# Mutating a minibinder against a bacterial DUF4369 domain-containing protein

An arginine stands out at this site, projecting from a strand where a patch of aromatic and aliphatic side chains meets a long helix. It belongs to our target, a bacterial DUF4369 domain-containing protein, and facing it is a 65-residue minibinder with three helices. Every structure and every verdict on binding here is computed rather than measured.

Target sequence: MKKLYSFLKISMVLIAIVSTYHSYANSSKKDSILLVGKIFNNEERVKDVVINVFDHNLKIKTIKVKSSNFVRTYLPKNTILTIEITAPNFHDKRFMFDSHVPDKLTKLPGYEFDMDIFSIEELSGVNTSLLDFPVGLVKYNSKKKIFIRDKDYTKRMKKLYFQLLEEAQMSERGTLKDD

Starting binder: MKDLTLEEAYKLFVEKINNPDAVKTARLIISSFLFDKGADSEDDEEINKDLAEMLMKFMEKHGII

The two are predicted to dock like this:
């Protein structure tokens, strides 16, 4: 029966994977943070997404996102990372990931994000200069024992974004179109 | 107006502001703060409340509401 044969194949593969994975995972799970993310534009798939991972200023990884818009990768702990999301004709978007964790952590928590990115065309006429800066900083929270967004960084960015909103309102009203 | 959700505040903003560049800018801001899936429900509520208040205060400041 195909169902029984498939089940036995899965069981045998799982045994082999567990044995190899046990050896490999013992060295990897202790040193790596699972990053999971989804990239979209207005709830739609974005073509040809590339994610770059920088350790400080050094690109250590490039990921071509498959048709699912889903990324799954592992990050090194105990450093400052930048996660950069790019696609043709889209503005780049970045967040920082401070991967420092306590020395005695027996399980490394993962991190999950959903990133809405924007085409250059759809933001035509908007000042996008703040996209040159990370949109957030993700840090380990020892109280909650998870990676979460840093509130102090978020507060600073919110202040700058409000200024951009003011600028957009005043600029539009001062612009005369051929009408 | 203190009871508006972020979705309600954004819909009102889009309806009242009548400025495409301001709408695009607001969308960029909101999406930039809503990428973190690691936050718990209380942190999410705080961020959503702050963003809703930002939109409402902006409209009040400019005499739109």
């Amino acid at each position: 029966m195909k169902k029984l044969y498939s089940f036995l194949k899965i069981s045998m593969v799982l045994i082999a994977i567990v044995s190899t994975y046990h050896s490999y995972a013992n060295s990897s799970k202790k040193d790596s943070i699972l990053l999971v993310g989804k990239i979209f534009n207005n709830e739609e798939r974005v073509k040809d997404v590339v994610i770059n991972v920088f350790d400080h200023n050094l690109k250590i990884k490039t990921i071509k996102v498959k048709s699912s818009n889903f990324v799954r990768t592992y990050l090194p702990k105990n450093t400052i990372l930048t996660i950069e999301i790019t696609a043709p004709n889209f503005h780049d978007k970045r967040f920082m990931f401070d991967s420092h964790v306590p020395d005695k952590l027996t399980k490394l928590p993962g991190y999950e994000f959903d990133m809405d990115i924007f085409s250059i065309e759809e933001l035509s006429g908007v000042n996008t200069s703040l996209l040159d800066f990370p949109v957030g900083l993700v840090k380990y929270n020892s109280k909650k024992k998870i990676f979460i967004r840093d509130k102090d960084y978020t507060k600073r960015m919110k202040k700058l974004y409000f200024q951009l909103l003011e600028e957009a309102q005043m600029s539009e009203r001062g612009t005369l179109k051929d009408d | 107006m203190k009871d508006l959700t972020l979705e309600e505040a954004y819909k009102l903003f889009v309806e009242k502001i009548n400025n495409p560049d301001a709408v695009k800018t607001a969308r960029l801001i909101i999406s930039s703060f809503l990428f973190d899936k690691g936050a718990d429900s209380e942190d999410d509520e705080e961020i959503n409340k702050d963003l809703a208040e930002m939109l409402m205060k902006f409209m009040e400041k400019h005499g739109i509401i």

Each step mutates the best design so far. Mutated residues are always the binder's, and the partners they contact are the target's.

## Step 1: p.Ile17Tyr/p.Lys24Leu/p.Ile47Thr

Binder loop residue Ile17 rests against target Gln169, and Ile47 in helix 3 grazes Arg149. Lys24 in helix 2 lies along Leu123 and Val126 and hydrogen-bonds to the Ser124 backbone. Against the starting design, predicted binding is weaker.

Tyr17 and Thr47 gain hydrogen bonds to Gln169 and Arg149, but Leu24 keeps only Val126, and binder Asn19 loses its bond to Gln169. Losing lysine's reach and polar tip may matter, though the three mutations cannot be separated.

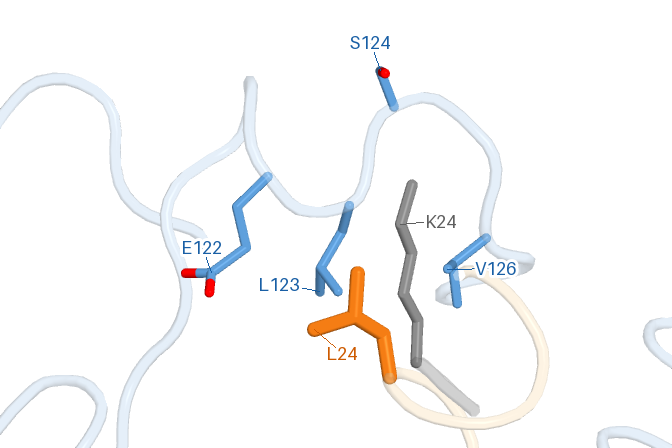
The p.Lys24Leu mutation, with the old side chain in gray, the new one in orange, and target Glu122, Leu123, Ser124 and Val126 in blue. Throughout, dashed lines are the polar contacts of just the one model drawn; a bond that most other predictions lack is treated as absent in the text.

## Step 2: p.Asp43Glu

Asp43 in helix 3 forms salt bridges with target Lys144 and Lys151. With glutamate here, the modelled interaction is essentially unaffected, and the starting design stays.

Glu43 holds Lys144 but lets go of Lys151. Keeping a negative charge near these flexible lysines may matter more than its exact placement.

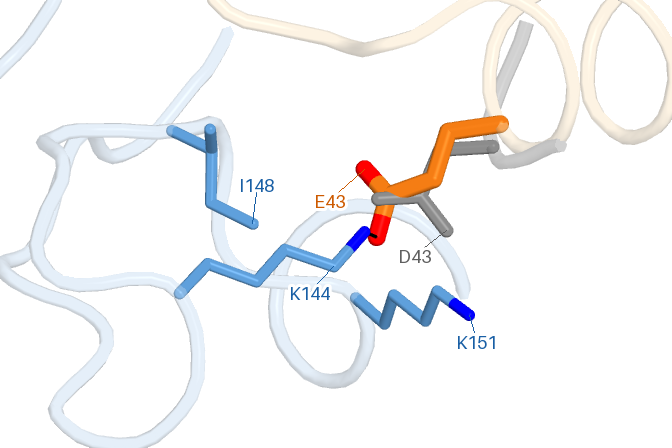
The p.Asp43Glu mutation beside target Lys144, Ile148 and Lys151.

## Step 3: p.Phe13Arg

Phe13 reaches from helix 1 to target Leu165. One would expect the arginine variant to bind far more weakly than the starting design.

Arg13 finds no lasting partner, the binder shifts, and its Ile17 and Asn19 lose target Gln169. A charge probably substitutes poorly for a ring that helps seat this end of the binder.

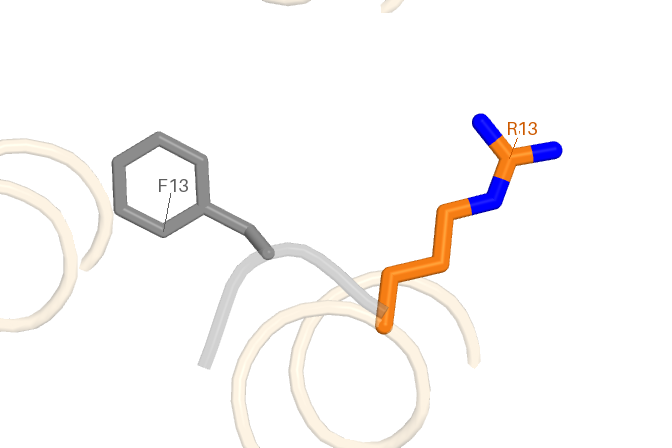
The p.Phe13Arg mutation, with the old binder laid onto the new pose and no target residue near enough to draw.

## Step 4: p.Phe35Tyr/p.Lys61Tyr

Phe35, in the loop after helix 2, sits among target Phe95, Met115, Val135, Gly136, Val138 and Arg149, its backbone bonded to that of Asp114. Lys61 in helix 3 pairs with Glu166. Relative to the starting design, binding is predicted to be much weaker.

The binder cannot be placed reliably, so there are no new contacts to read. I suspect the cost of burying a hydroxyl in a largely nonpolar pocket, but removing the Lys61 charge could contribute.

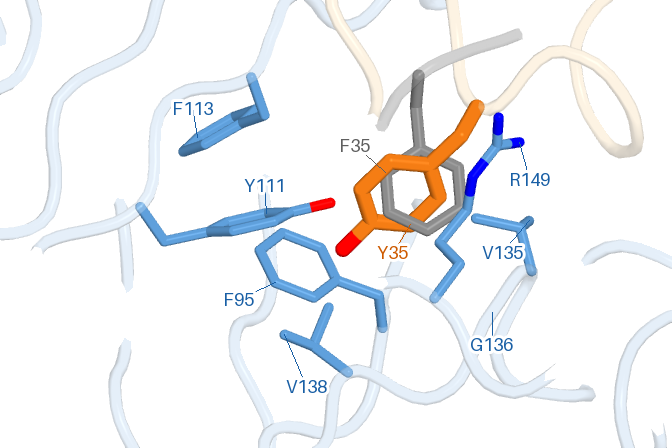
The p.Phe35Tyr mutation among target residues including Phe95, Tyr111, Val135 and Val138.

## Step 5: p.Ile29Met/p.Ser32Glu

Both helix 2 residues touch target Tyr161, and Ser32 also meets Val135. The pair leaves the computed interaction about where it was and is not kept.

Those contacts survive and Glu32 adds a hydrogen bond to Tyr161, while binder Ile17 slips off Gln169. There seems to be room for longer, flexible side chains here.

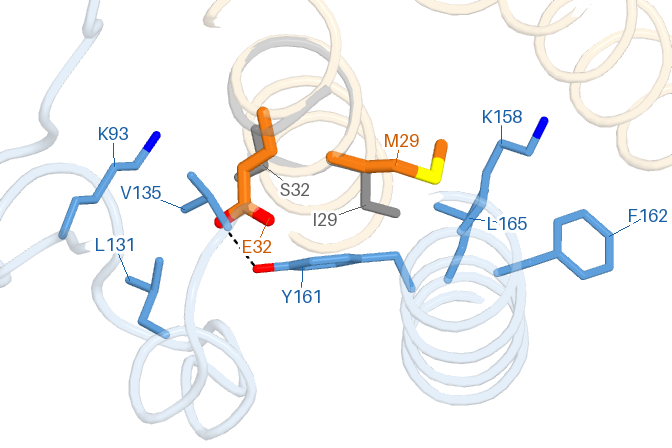
The p.Ile29Met/p.Ser32Glu mutations near target Lys93, Val135, Tyr161 and Leu165.

## Step 6: p.Phe33Tyr

At the end of helix 2, Phe33 lies against target Thr154, Met157, Lys158 and Tyr161, and its backbone hydrogen-bonds to Arg149. One would expect the variant to bind about as tightly as the starting design, which stays.

Tyr33 retains the backbone bond, Thr154 and Tyr161 but gives up Met157 and Lys158. Small gains elsewhere, such as binder Ile29 reaching Leu165, may compensate.

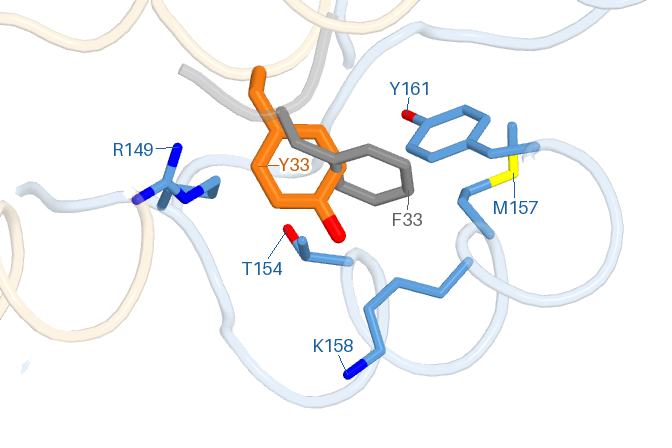
The p.Phe33Tyr mutation with target Arg149, Thr154, Met157, Lys158 and Tyr161.

## Step 7: p.Ala22Pro/p.Phe33Leu

Ala22, early in helix 2, only brushes target Leu165, Ala168 and Gln169, while Phe33 covers the helical face from Thr154 to Tyr161. Predicted binding is roughly equivalent to the starting design's, and neither mutation is kept.

Pro22 settles against Ala168, and Leu33 preserves Lys158, Tyr161 and the backbone bond to Arg149. An aromatic ring appears dispensable at 33, and proline is often tolerated in a helix's first turn.

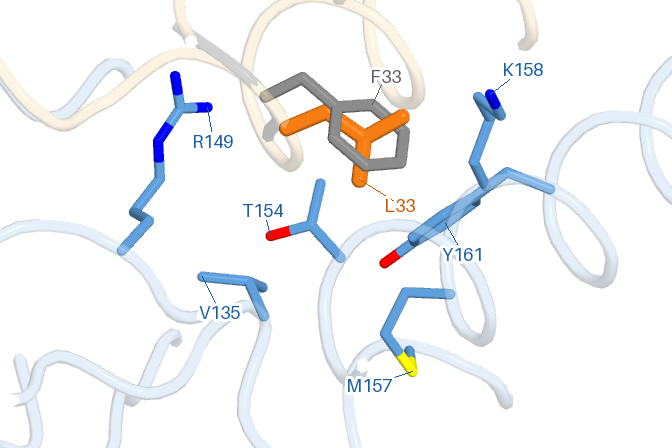
The p.Phe33Leu mutation near target Arg149, Thr154, Lys158 and Tyr161.

## Step 8: p.Lys24Ala/p.Ser32Asp/p.Lys37Pro

Lys24 contacts target Leu123, Ser124 and Val126, and Ser32 contacts Val135 and Tyr161. Loop residue Lys37 runs along a target strand, pairing backbones with Glu112 and charges with Asp114. Under these mutations, interaction is predicted to be disfavoured.

Ala24 and Asp32 hardly reach the target, and Pro37 merely leans on Glu112. Proline has no amide hydrogen and restricts the backbone, which could explain the lost strand pairing, although the other mutations may share the blame.

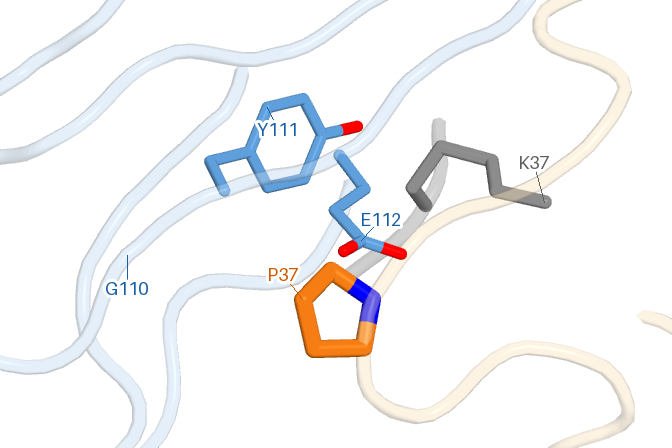
The p.Lys37Pro mutation beside target Gly110, Tyr111 and Glu112, with the old binder laid onto the new pose.

## Step 9: p.Asp21Lys/p.Ile29Leu/p.Phe58Trp

In helix 2, Asp21 sits near the like charge of target Glu172, and Ile29 touches Tyr161. Phe58 in helix 3 covers Phe162, Leu165, Glu166 and Gln169. One would expect this variant to bind more weakly than the starting design.

Lys21 meets Glu172 and bonds to Ser171, and Leu29 adds Leu130. Trp58 bonds to Glu166 but leaves Phe162, and binder Lys61 loses its salt bridge. The larger ring may disturb helix 3 enough to outweigh the relief of repulsion.

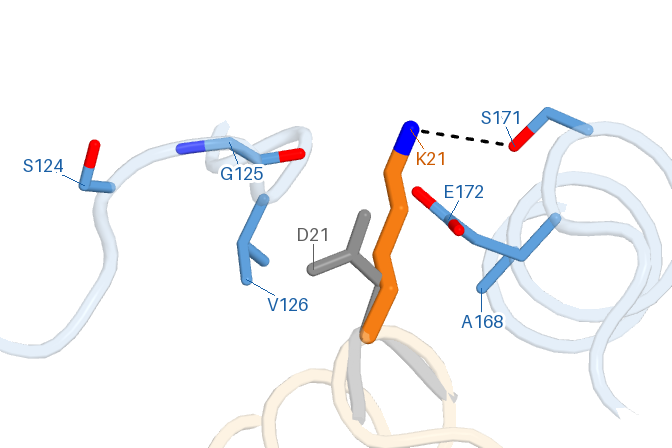
The p.Asp21Lys mutation near target Val126, Ala168, Ser171 and Glu172.

## Step 10: p.Ser41Pro

Ser41, at the start of helix 3, has no persistent contact with the target. Compared with the starting design, predicted binding is stronger, and this becomes the best design so far.

Pro41 has no steady partner either, so its contacts do not explain the gain. Elsewhere, binder Ile29 reaches Leu165 and Ile47 reaches Lys158. Proline may stiffen the junction between the binding loop and the helix.

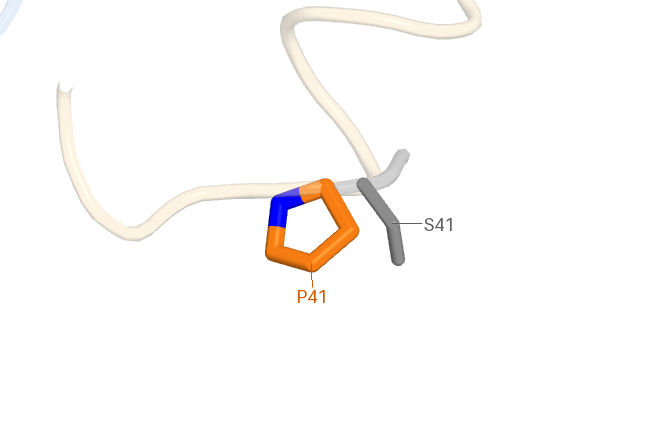
The p.Ser41Pro mutation, with no target residue close enough to show.

## Step 11: p.Asp36Ala

Loop residue Asp36 nestles against target Tyr111 and Arg149, hydrogen-bonding to the tyrosine and to the arginine's backbone. With alanine, the modelled interaction is strongly disfavoured.

No dependable arrangement of the complex emerges. Since this is a lone mutation, the carboxylate likely anchors the loop in a way a methyl group cannot.

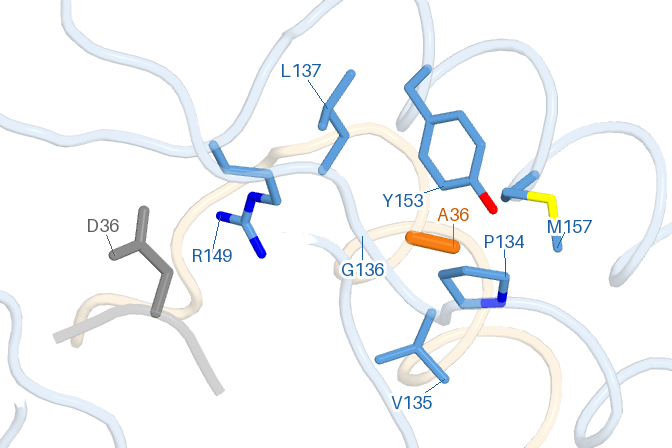
The p.Asp36Ala variant laid onto the earlier design's pose, near target Val135, Gly136, Arg149 and Tyr153.

## Step 12: p.Phe13Trp/p.Asn18Ser

Phe13 touches target Leu165, while loop residue Asn18 has no regular partner. One would expect the variant to bind far more weakly than the best design so far.

Trp13 still meets Leu165 and Ser18 stays free, so the direct contacts explain little. Binder Asn19, Leu28 and Ile29 lose Gln169, Tyr161 and Phe162, respectively. Extra bulk or an altered loop may reseat helix 2.

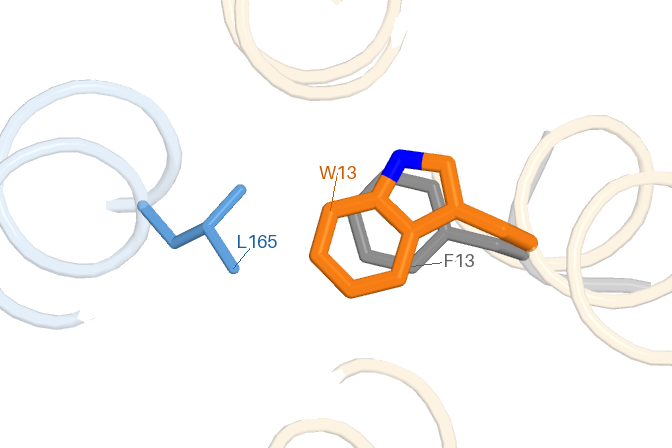
The p.Phe13Trp mutation beside target Leu165.

## Step 13: p.Phe35Gln/p.Met54Phe

Phe35 occupies the pocket around target Phe95 and Met115, and Met54 in helix 3 touches Lys158 and Phe162. Against the best design so far, computed binding is much weaker.

Gln35 retains only the backbone bond to Asp114, whereas Phe54 meets Tyr161, Phe162 and Leu165. The vacated hydrophobic pocket is the likelier cause, though neither mutation is tested alone.

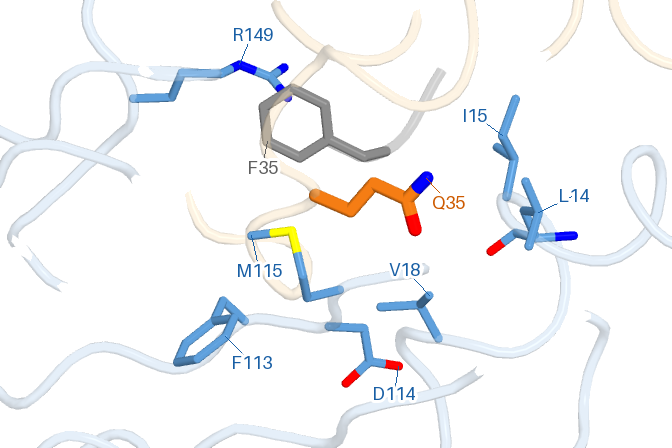
The p.Phe35Gln mutation with target residues including Phe113, Asp114, Met115 and Arg149.

## Step 14: p.Phe35Trp/p.Leu55Phe

Phe35 starts in the same pocket, and Leu55 in helix 3 rests on target Phe162. Under this pair, interaction is predicted to be favoured, and both join Pro41 in the best design so far.

Trp35 keeps the pocket contacts and backbone bond while adding Tyr111 and Arg149, and Phe55 extends to Leu165. The indole plausibly fills the pocket more fully without tyrosine's projecting hydroxyl, but the credit belongs to the pair.

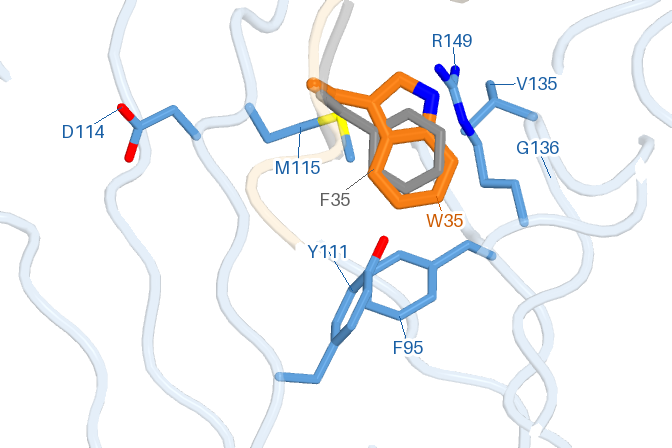
The p.Phe35Trp mutation among target Phe95, Tyr111, Met115, Val135 and Arg149.

## Step 15: p.Arg27Ser/p.Phe33Met

Arg27 in helix 2 hydrogen-bonds to target Asn42, lies over Phe118 and forms a salt bridge with Glu122. Phe33 faces the target helix around Met157. One would expect weaker binding than with the best design so far.

Ser27 keeps only Phe118, and Met33 loses Met157. Given the earlier tolerance at 33, I suspect mainly the loss of arginine's polar contacts.

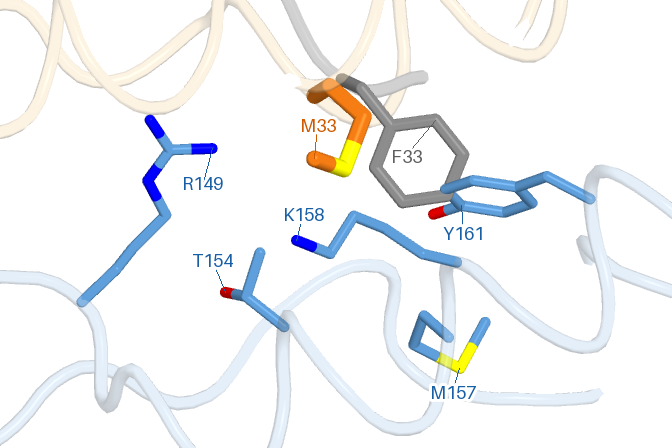
The p.Phe33Met mutation facing target Arg149, Thr154, Met157, Lys158 and Tyr161.

## Step 16: p.Leu28Lys

Leu28, midway along helix 2, tucks among target Phe118, Leu131 and Tyr161. Relative to the best design so far, predicted binding is far weaker.

Lys28 keeps Phe118 and Leu131 and bonds to the Asn127 backbone, but loses Tyr161. That bond probably cannot repay the cost of stripping water from a charge in such an oily patch.

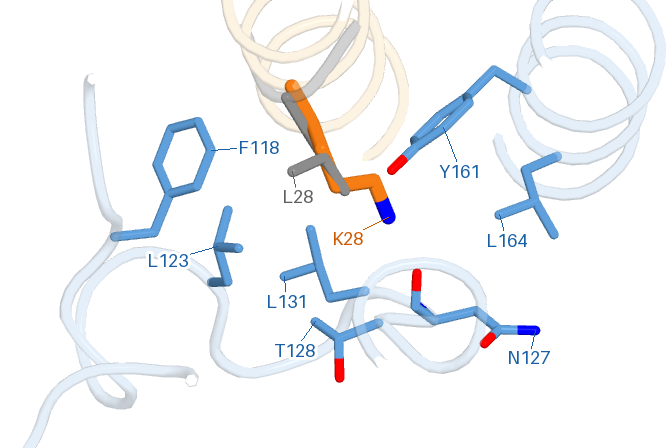
The p.Leu28Lys mutation near target Phe118, Asn127, Leu131 and Tyr161.

## Step 17: p.Thr25Val/p.Ser32Asp/p.Gly38Ser

In helix 2, Thr25 touches target Leu164 and Leu165, and Ser32 now hydrogen-bonds to Tyr161. Loop residue Gly38 skims Tyr111 and Glu112. With these mutations the modelled interaction is favoured, and all three are carried forward.

Val25 adds Val126, suiting its nonpolar surroundings. Asp32 keeps the Tyr161 bond and gains a salt bridge to Lys93, while Ser38 meets Tyr111 and bonds to the Glu112 backbone. Any of them could help. Asp32 also appears in the variant predicted weaker in step 8, so its value may depend on its neighbours.

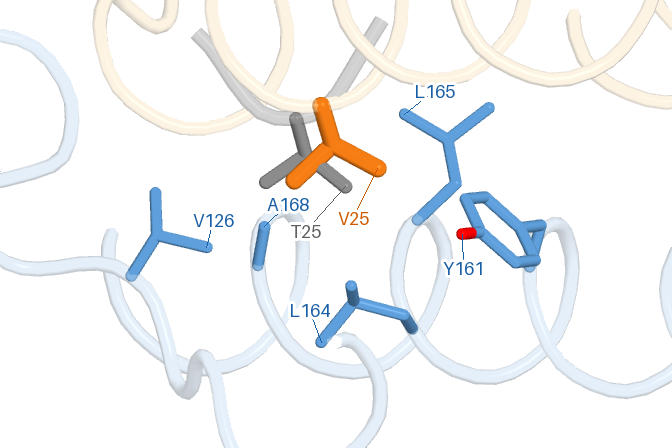
The p.Thr25Val mutation with target Val126, Tyr161, Leu164, Leu165 and Ala168.

## Step 18: p.Phe58Tyr

Phe58 lies across target Leu165, Glu166 and Gln169. One would expect the tyrosine variant to bind more weakly than the best design so far.

Tyr58 gains a hydrogen bond to Gln169, but binder Ile29 loses Phe162 and Leu165, and binder Leu51 loses Lys158. Accommodating the hydroxyl may loosen the packing along the target helix.

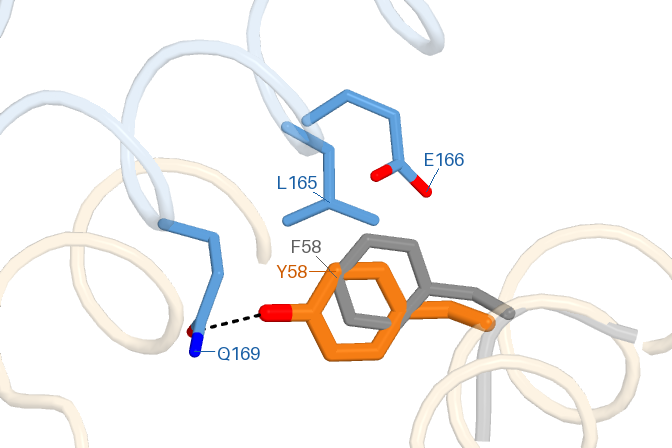
The p.Phe58Tyr mutation beside target Leu165, Glu166 and Gln169, with the old binder laid onto the new pose.

## The resulting design

The overall best comes from step 17 and carries p.Thr25Val/p.Ser32Asp/p.Phe35Trp/p.Gly38Ser/p.Ser41Pro/p.Leu55Phe. It is predicted to bind far better than the starting design, and its interface is modelled with confidence.

Final binder: MKDLTLEEAYKLFVEKINNPDAVKVARLIISDFLWDKSADPEDDEEINKDLAEMFMKFMEKHGII

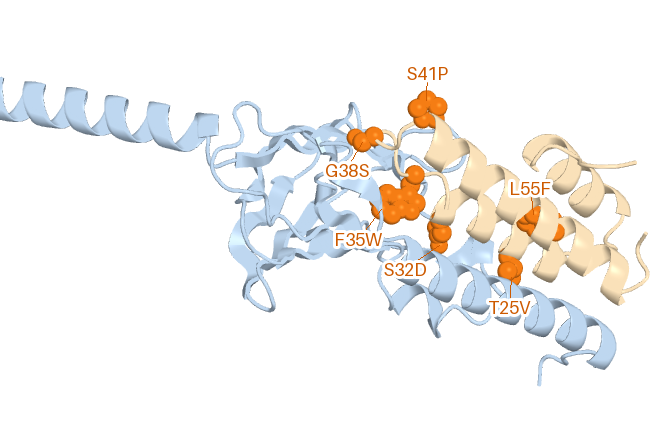
The whole final complex, with the target in pale blue, the binder in pale orange and the side chains that differ from the start as orange spheres.

## What this target wants from a binder

Against the target's strands, the predictions favor a binder loop with a large hydrophobic ring at 35, tryptophan or phenylalanine, and aspartate at 36 to engage target Tyr111 and Arg149. The best design also has a backbone at 37 free to pair with Glu112, serine at 38, and proline at 41 to start the next helix.

In helix 2, they favor nonpolar side chains at 25, 28 and 29, flanked by the long, basic Lys24 and Arg27, with Asp32 facing target Lys93. Position 33 accepts tyrosine or leucine without evident gain. Along the target helix, they favor phenylalanine at binder positions 13 and 58, with another at 55 in the best design, while acidic residues in helix 3 meet target Lys144, Lys151 and Lys158.

The clearest things to avoid, each predicted from a single mutation, are a positive charge at 13 or 28, alanine at 36 and tyrosine at 58. Combined mutations also argue, less firmly, against tyrosine or glutamine at 35, proline at 37, shorter side chains at 24 or 27, and tryptophan at 13 or 58.